Side-chain changes in a minibinder designed against a bacterial GH16 domain-containing protein

A tryptophan carried on a loop, next to a proline, was the most distinctive residue of the site studied here. The target was a bacterial GH16 domain-containing protein, possibly one domain of a longer chain, and the binder was a 70-residue minibinder. All structures were modeled and all effects on binding estimated from them, with nothing tested by experiment.

Target sequence: MKYLFIPLFFFLFFSCAFENPKELSDNLVWEDNFKGSSLDTNFWNIYVGNGCPELCGFGNHELQYYKSDSSNLVVKNGHLIITALYDSISKLFSSAKITTNHKIDFKNGYLEVVAKLPNAVGTWPAIWLLPSLDRNLNWPLDGEIDIMENVGYDSCKILGTIHTKAYNHTINTQKSDSIVISTAHQDFHTYSLNWTDSILEWYVDFNLYNSLKRKSTDREEQWPFNKPFHLIINQAVGGDWGGRKGVDTTSFPQSLIIKRVKLYNKKPY

Starting binder sequence: MYGMGPKSAAKFAVEVFVEIVRKEHPDFSDEKVNQLVEEHAEELLEFLQLNGYDVDEEILQEAIEKVRKQ

Co-folded model of the target and the binder:
Amino acid sequence: MKYLFIPLFFFLFFSCAFENPKELSDNLVWEDNFKGSSLDTNFWNIYVGNGCPELCGFGNHELQYYKSDSSNLVVKNGHLIITALYDSISKLFSSAKITTNHKIDFKNGYLEVVAKLPNAVGTWPAIWLLPSLDRNLNWPLDGEIDIMENVGYDSCKILGTIHTKAYNHTINTQKSDSIVISTAHQDFHTYSLNWTDSILEWYVDFNLYNSLKRKSTDREEQWPFNKPFHLIINQAVGGDWGGRKGVDTTSFPQSLIIKRVKLYNKKPY
Amino acid sequence: MYGMGPKSAAKFAVEVFVEIVRKEHPDFSDEKVNQLVEEHAEELLEFLQLNGYDVDEEILQEAIEKVRKQ
């Protein structure tokens, strides 16, 4: 009797939450559900390289060379698949990185990405934002928002982070928090950011795990999030952070799989 | 995550140190500020290396000189 009433009562309350709040279609700005046969280049740029000569390894000693090859980057069966590969003959890693820079740029909004993460020591998948500039990036003053970062040696831990001039990893002052998702590499999960003039909020599966409020005393050095940003999705390999416990080459290839991206001009529920 | 090369990271770390010193001690001369930078140079170098930057004494001294001339 006790367990029967508890499930029924729980279902009635969670029926509204389980159905999720109705999405306000007027707020949807952009989506990609990867239904086509190829990556939509109206939305996405494909990055090729390893940051050299300007910033080899992107300043992090990252090991991958980003490529446009179908072995690293493919749209198939309603999914975007980013595959990190190890070539045992050359001893080189390849992967993929895509951006919406100068195609889908936004200031404020709610961004939602449904993803399934790789699971190997040495992987470093990311869903993150950089400013959309007509000049060279002045990092970290111009700002960075990391919606999801994960390192394969800690495969269930999801991090949400900002980098600014005041708060960055170069001087170990970045603002970050984390949540444990035990099925991050087994199932699709929803990674999202709510961004307003005064608030950043990070969610996994609609659960808030990090938030930052703009203070009235904040300047550009603390809060540079007052201009357009763009989305970046990549799978890095190794680096100072992602490779801190080495890279298990025997566990490659590894895939970051994206099911859907949605951008709303405000939080839709 | 984005980052910096070793020369940019060294210059950035020195600039931040100088900004903190000048904010806390607006009465210090440029000579006194420069003296404090040199006194803490080994600590700045260790901090940068612990954060993964390929900075050596030559790169750090170049950064110190560049910031001093600003």

That tryptophan, the target's Trp139, met Tyr2 and Met4 in the binder's N-terminal loop. The binder's first two helices and the loop after them faced the target's stretch from Lys165 to Asn172. Each trial changed the binder and was compared with the template, the best design up to that point.

Trial 1. Tyrosine 2 to phenylalanine, phenylalanine 12 to tryptophan and tyrosine 53 to phenylalanine together reduced predicted binding. The variant could not be placed reliably on the target. In the template, Tyr2 lay among the target's Leu55, Trp128, Leu137 and Trp139, Phe12 covered a patch including the target's Pro140 and Ile171, and Tyr53 hydrogen-bonded to the target's Thr170. Two hydroxyls were removed and a ring enlarged at once, so the cause remained unresolved.

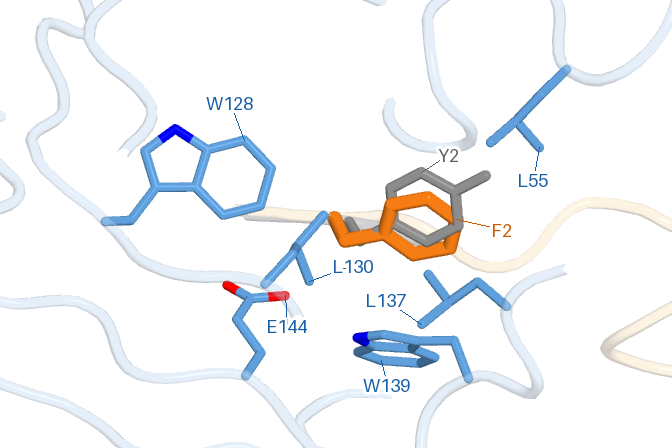
Tyrosine 2 to phenylalanine, with the old side chain in gray, the new one in orange and target residues, including Leu55, Trp128 and Trp139, in blue. Throughout, dashed lines are the polar contacts of just the one model drawn; only those that persist from model to model count as bonds in the text.

Trial 2. With valine 16 to lysine, the design was expected to be a weaker binder. Val16, in the first helix, had only grazed the target's Ile171, and the variant gave no dependable model of the complex. A long, positively charged side chain may have been ill suited to a spot near that isoleucine and the target's Lys165.

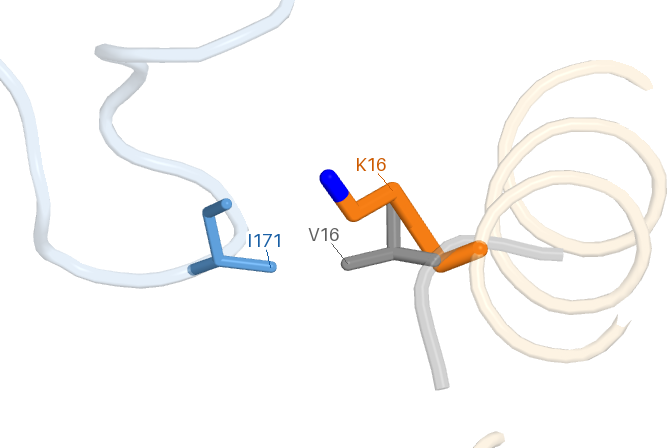
Valine 16 to lysine, shown with the target's Ile171.

Trial 3. Tyrosine 2 to glutamate, asparagine 51 to lysine and tyrosine 53 to tryptophan were combined, and predicted binding was reduced. No convincing bound arrangement emerged. Glutamate would have put a charge among the nonpolar target residues around the binder's Tyr2, a plausible penalty. However, the other changes introduced larger side chains near the target's Thr170 and could also have contributed.

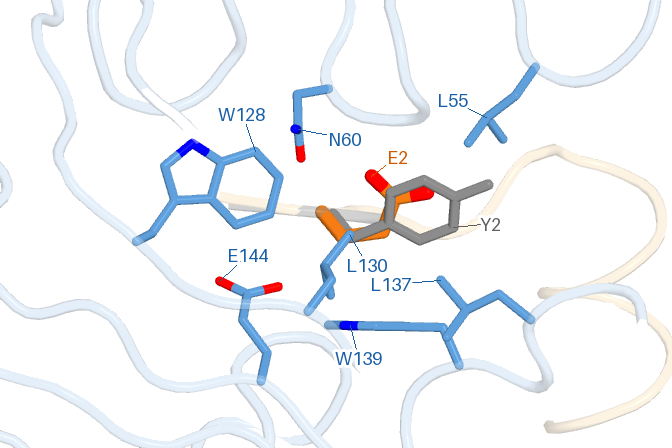
Tyrosine 2 to glutamate, with the target's Leu55, Trp128, Leu137, Trp139 and Glu144.

Trial 4. Tyrosine 2 to arginine, glycine 3 to arginine and lysine 69 to alanine gave what was expected to be a weaker binder. Its position on the target was uncertain. The binder's Gly3 had formed a main-chain hydrogen bond with the target's Phe58, and adjacent arginines may have crowded this closely fitted loop. Lys69, in the third helix, had made no persistent contact and seemed a less likely cause.

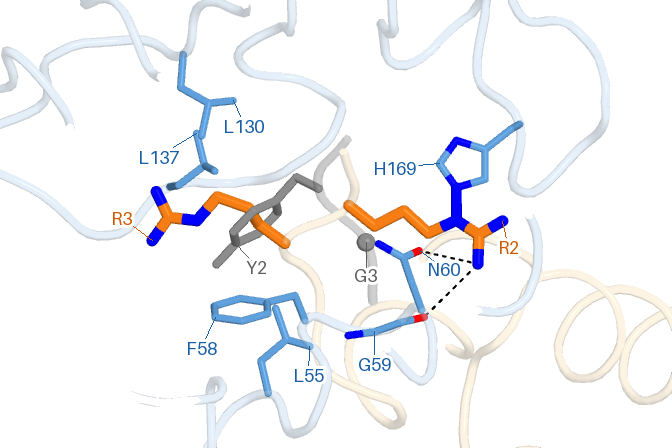
Tyrosine 2 to arginine and glycine 3 to arginine, with the target's Leu55, Phe58, Leu137 and His169.

Trial 5. Methionine 1 to asparagine improved predicted binding. The binder's Met1 had rested against the target's Trp124, His163 and His169, with backbone hydrogen bonds to the target's Asn60 and Glu149. Asn1 lay against the target's Trp128 instead, bonding through its backbone to Asn60 and Glu144 and through its side chain to Glu149. An amide probably suited this acidic recess by donating a hydrogen bond that methionine's side chain could not. The variant became the template.

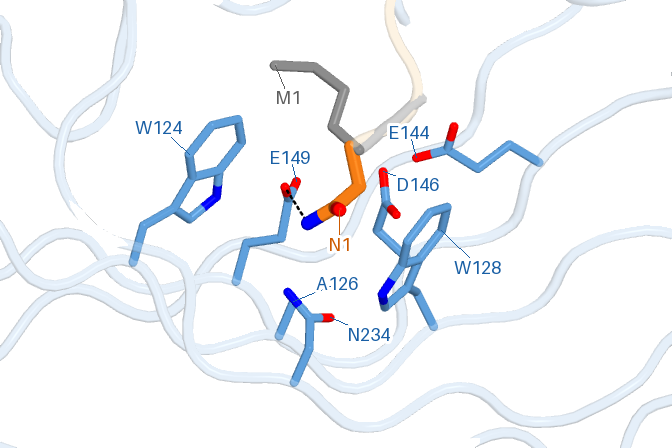
Methionine 1 to asparagine, with the target's Trp124, Trp128, Glu144, Asp146 and Glu149.

Trial 6. Alanine 9 to arginine with arginine 68 to lysine greatly reduced predicted binding. The complex could not be modeled with confidence. Ala9, in the first helix, had just reached the target's Thr170, whereas Arg68 had no lasting contact. Lack of room for arginine at position 9 was the likelier explanation, although that change was not tested alone.

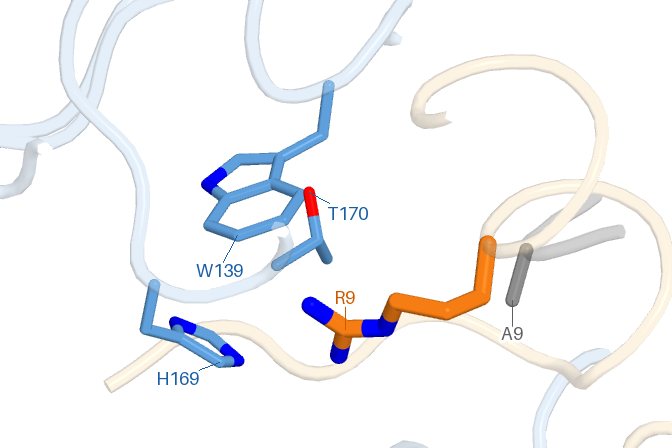
Alanine 9 to arginine, with the target's Trp139, His169 and Thr170.

Trial 7. After phenylalanine 12 to leucine, glutamine 35 to glutamate and phenylalanine 47 to leucine, the design was expected to be a much stronger binder. Leu12 kept the contacts with the target's Pro140, Asn168 and Thr170 but gave up Lys165 and Ile171. Leu47 still met the target's Ile171, and position 35 remained off the interface. In the second helix, the binder's Leu44 and Leu48 newly reached the target's Ile171 and Thr170, respectively. The salt bridge to the target's Lys165 passed from the binder's Glu19 to Glu15, and Tyr53 lost its hydrogen bond to the target's Thr170. Smaller side chains may have let the helices settle more snugly, but no single change could be credited. All three were carried forward.

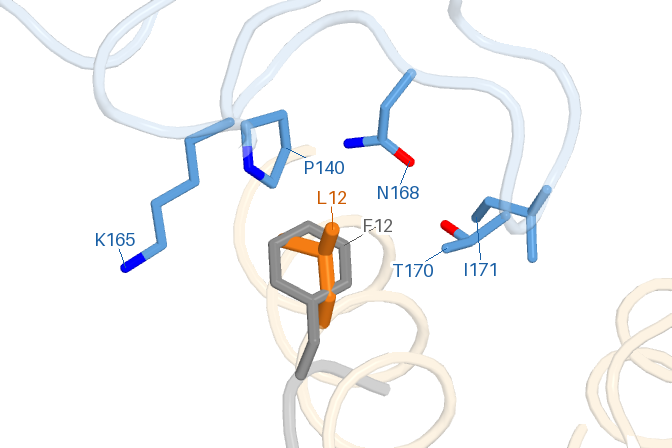
Phenylalanine 12 to leucine, with the target's Pro140, Lys165, Asn168, Thr170 and Ile171.

Trial 8. Predicted binding was greatly reduced by alanine 13 to isoleucine with aspartate 54 to tyrosine. Ile13, in the first helix, pressed against the target's Ile171, which alanine had only brushed, while Tyr54 was as marginal to the target's His61 as aspartate had been. The binder's Glu19 regained its salt bridge, but its Tyr2, Leu12 and Leu44 lost contact with the target's Trp128, Asn168 and Ile171, respectively. Added bulk at position 13 may have shifted the binder, though the pairing left this uncertain.

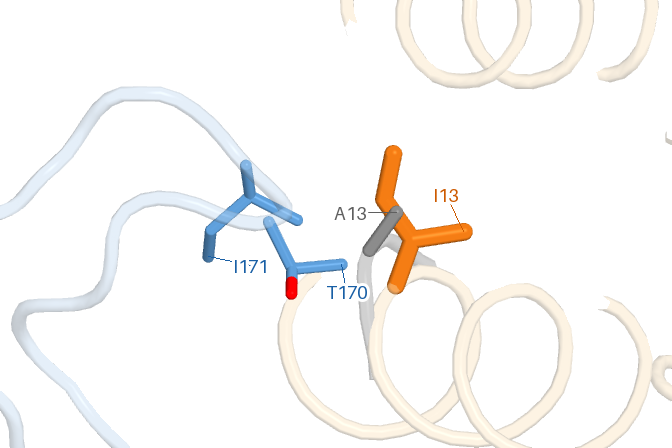
Alanine 13 to isoleucine, with the target's Thr170 and Ile171.

Trial 9. Asparagine 51 to glutamine reduced predicted binding. In this template Asn51, in the second helix, hydrogen-bonded to the target's Asn172 and to the backbone of its His169 and Thr170. Glutamine kept the Asn172 bond and leaned on His169 but lost the bonds to the backbone, and the binder's Leu44 left the target's Ile171. The extra methylene probably carried the amide past its backbone partners.

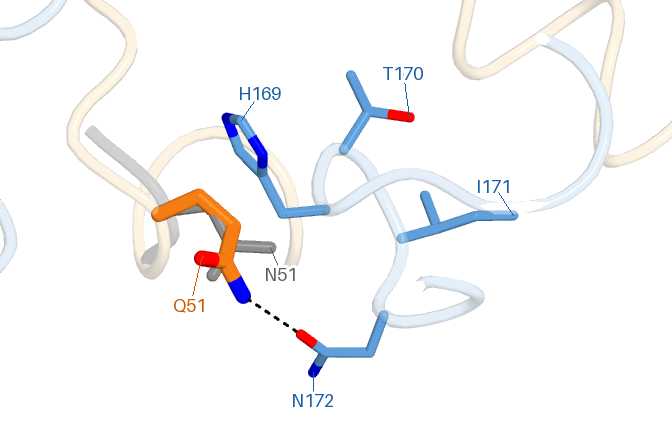
Asparagine 51 to glutamine, with the target's His169, Thr170, Ile171 and Asn172.

Trial 10. Asparagine 51 to tyrosine was expected to give a much weaker binder. No reliable complex was obtained, so new contacts could not be examined. A bulky ring presumably could not reproduce the short amide's hydrogen bonds to the target loop, consistent with the milder loss for glutamine.

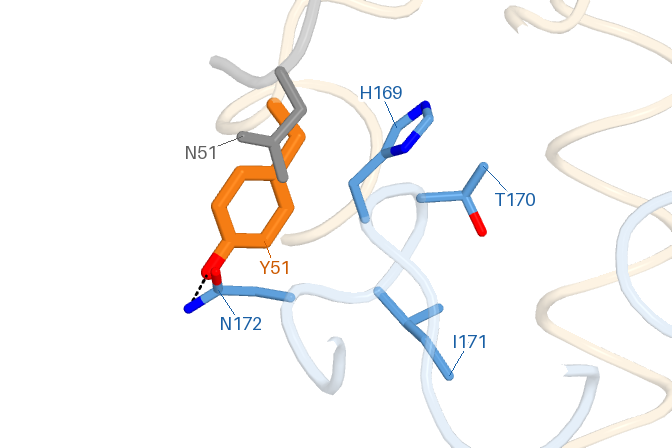
Asparagine 51 to tyrosine, with the target loop from His169 to Asn172.

Trial 11. When tyrosine 2 to phenylalanine was paired with alanine 13 to glutamine, predicted binding was greatly reduced. The binding mode was left undefined. Tyr2 had been surrounded by the target's Leu55, Trp128, Leu130, Leu137 and Trp139, and its hydrogen bond to the target's Glu144 used the backbone, which phenylalanine shares. The old contacts thus showed no role for the hydroxyl, and a longer side chain at position 13, beside the target's Thr170 and Ile171, may have been responsible instead.

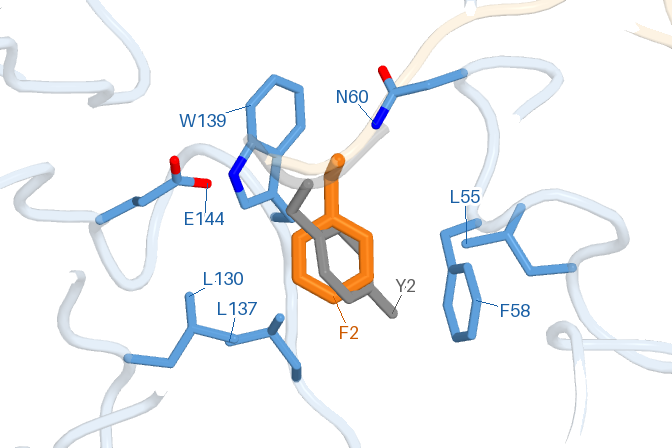
Tyrosine 2 to phenylalanine, with the target's Leu55, Leu130, Leu137, Trp139 and Glu144.

Trial 12. Asparagine 1 to tyrosine with glycine 52 to alanine improved predicted binding. Tyr1 gave up asparagine's side-chain hydrogen bond but spread against the target's Asn60, Trp124, His163, His169 and Trp241, with backbone bonds to Asn60 and Glu149. Ala52, in the loop after the second helix, rested on the target's Asp240, which glycine had scarcely reached. The binder's Val16 and Glu19 engaged the target's Lys165, bringing Glu19 near the like-charged target Glu221, while the binder's Leu12, Leu44 and Leu48 shed contacts. Broad aromatic packing may have offered an alternative to asparagine's polar fit, but the methyl group could also have helped. Both changes entered the template.

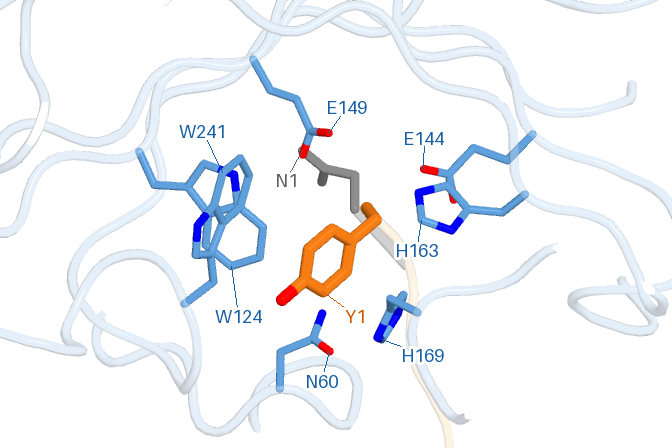
Asparagine 1 to tyrosine, with the target's Asn60, Trp124, His163, His169 and Trp241.

Trial 13. Tyrosine 2 to phenylalanine, valine 16 to isoleucine and glutamate 19 to proline produced a design expected to be a much weaker binder. Modeling found no trustworthy placement. Val16 had touched the target's Lys165 and Ile171, and Glu19 had formed a salt bridge with that lysine. Proline removed the charge and could have distorted the first helix, so the loss could not be assigned to the change at position 2.

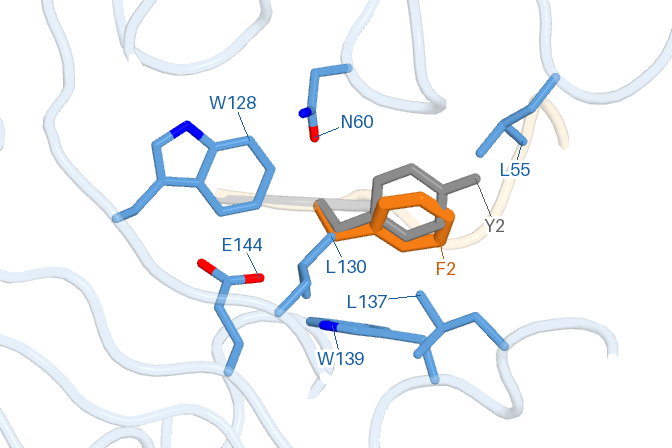
Tyrosine 2 to phenylalanine, with the target's Leu55, Trp128, Leu137, Trp139 and Glu144.

Trial 14. Glutamate 19 to aspartate with tyrosine 53 to phenylalanine greatly reduced predicted binding. The shorter Asp19 no longer reached the target's Lys165, and the binder's Val16 also left that lysine. Phe53 lay against the target's His169 and Thr170 but lacked the hydrogen bond to Thr170 that Tyr53 again made in this template. Nonpolar contacts gained by the binder's Leu12, Val16 and Leu44 apparently did not compensate, and the two changes could not be separated.

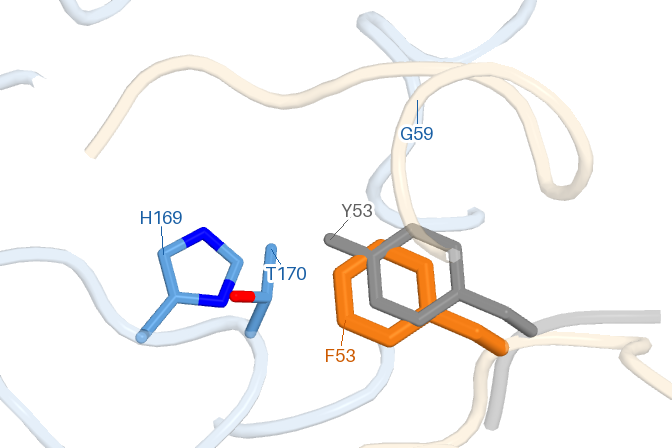
Tyrosine 53 to phenylalanine, with the target's Gly59, His169 and Thr170.

Trial 15. With tyrosine 53 to alanine alone, predicted binding was reduced. Both the packing and the hydrogen bond to the target's Thr170 disappeared, and the binder's Asn51 lost its bond to the target's Asn172. Small gains appeared elsewhere, including a hydrogen bond from the binder's Asp54 to the target's His61. The tyrosine probably both gripped the target loop and steadied its own neighbors.

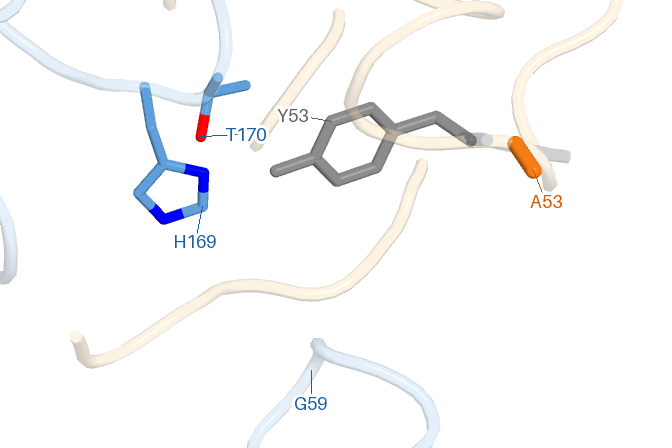
Tyrosine 53 to alanine, with the target's Gly59, His169 and Thr170.

Trial 16. Methionine 4 to phenylalanine with alanine 52 to glycine was expected to yield a much weaker binder. Phe4 kept methionine's contact with the target's Trp139 and added Pro140 and Thr170, while Gly52 largely withdrew from the target's Asp240. The binder's Leu12, Leu44 and Leu48 regained contacts, but its Glu15, Val16 and Glu19 all lost contacts with the target's Lys165. The rigid ring may have tilted the first helix, or the missing methyl may have mattered.

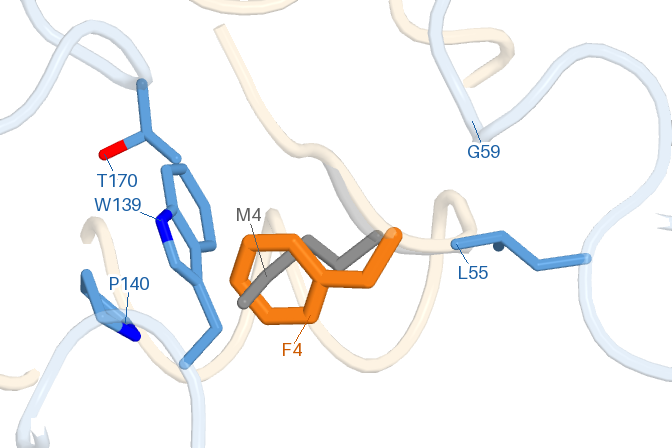
Methionine 4 to phenylalanine, with the target's Leu55, Trp139, Pro140 and Thr170.

Trial 17. Alanine 13 to valine greatly reduced predicted binding. Valine made fuller contact with the target's Ile171 than alanine had, and nothing else shifted, so the contacts did not explain the loss. Together with the isoleucine and glutamine variants, the result suggested little room at this position, and valine's lower helix propensity may have added to the cost.

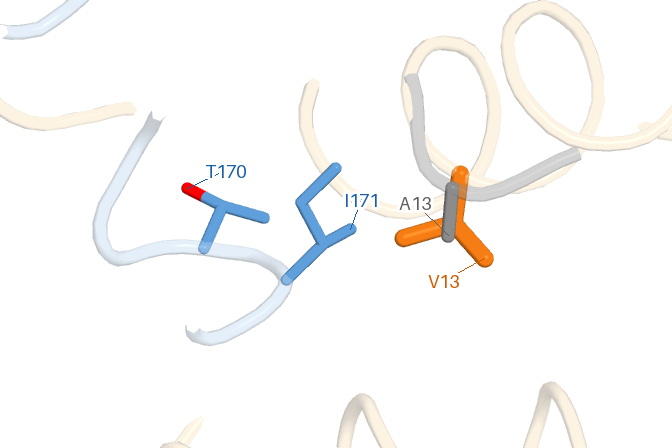
Alanine 13 to valine, with the target's Thr170 and Ile171.

The best design overall came from trial 12 and differed from the start by Tyr1, Leu12, Glu35, Leu47 and Ala52. Its interface was modeled with confidence, and it was expected to be a much stronger binder than the starting design.

Final binder sequence: YYGMGPKSAAKLAVEVFVEIVRKEHPDFSDEKVNELVEEHAEELLELLQLNAYDVDEEILQEAIEKVRKQ

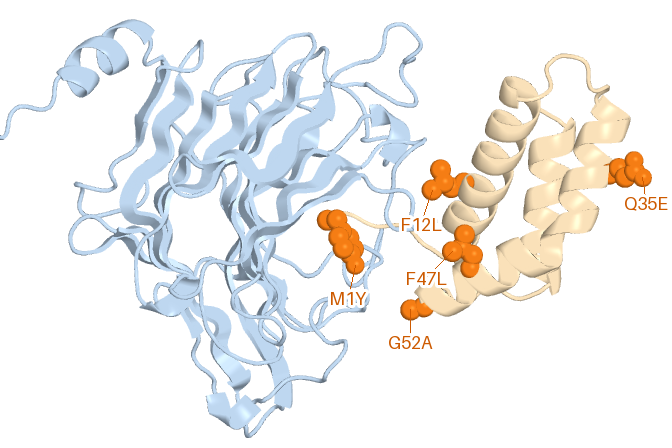
The final complex, with the target in pale blue, the binder in pale orange and the side chains that differ from the start as orange spheres.

The predictions favored an N-terminal loop that hydrogen-bonded through its backbone to the target's Phe58, Asn60, Glu144, Glu149 and His169. At binder position 1, asparagine was preferred to methionine, and tyrosine did better still when accompanied by Ala52. Tyr2, beside the target's Trp139, and Gly3 and Met4 were retained. Every design that altered them had reduced predicted binding, although none was changed alone.

Around the target's loop from Lys165 to Asn172, the predictions favored moderate nonpolar side chains in the binder, namely Leu12 and Leu47 (introduced together), Val16 and a small Ala13. They also favored the short amide of Asn51 and a tyrosine at 53 against the target's Thr170. The binder's Glu15 and Glu19 paired with the target's Lys165, though the Glu19 bridge was absent from one much improved design. The changes most clearly disfavored were added bulk at 13, lysine at 16, longer or larger side chains at 51 and truncation at 53.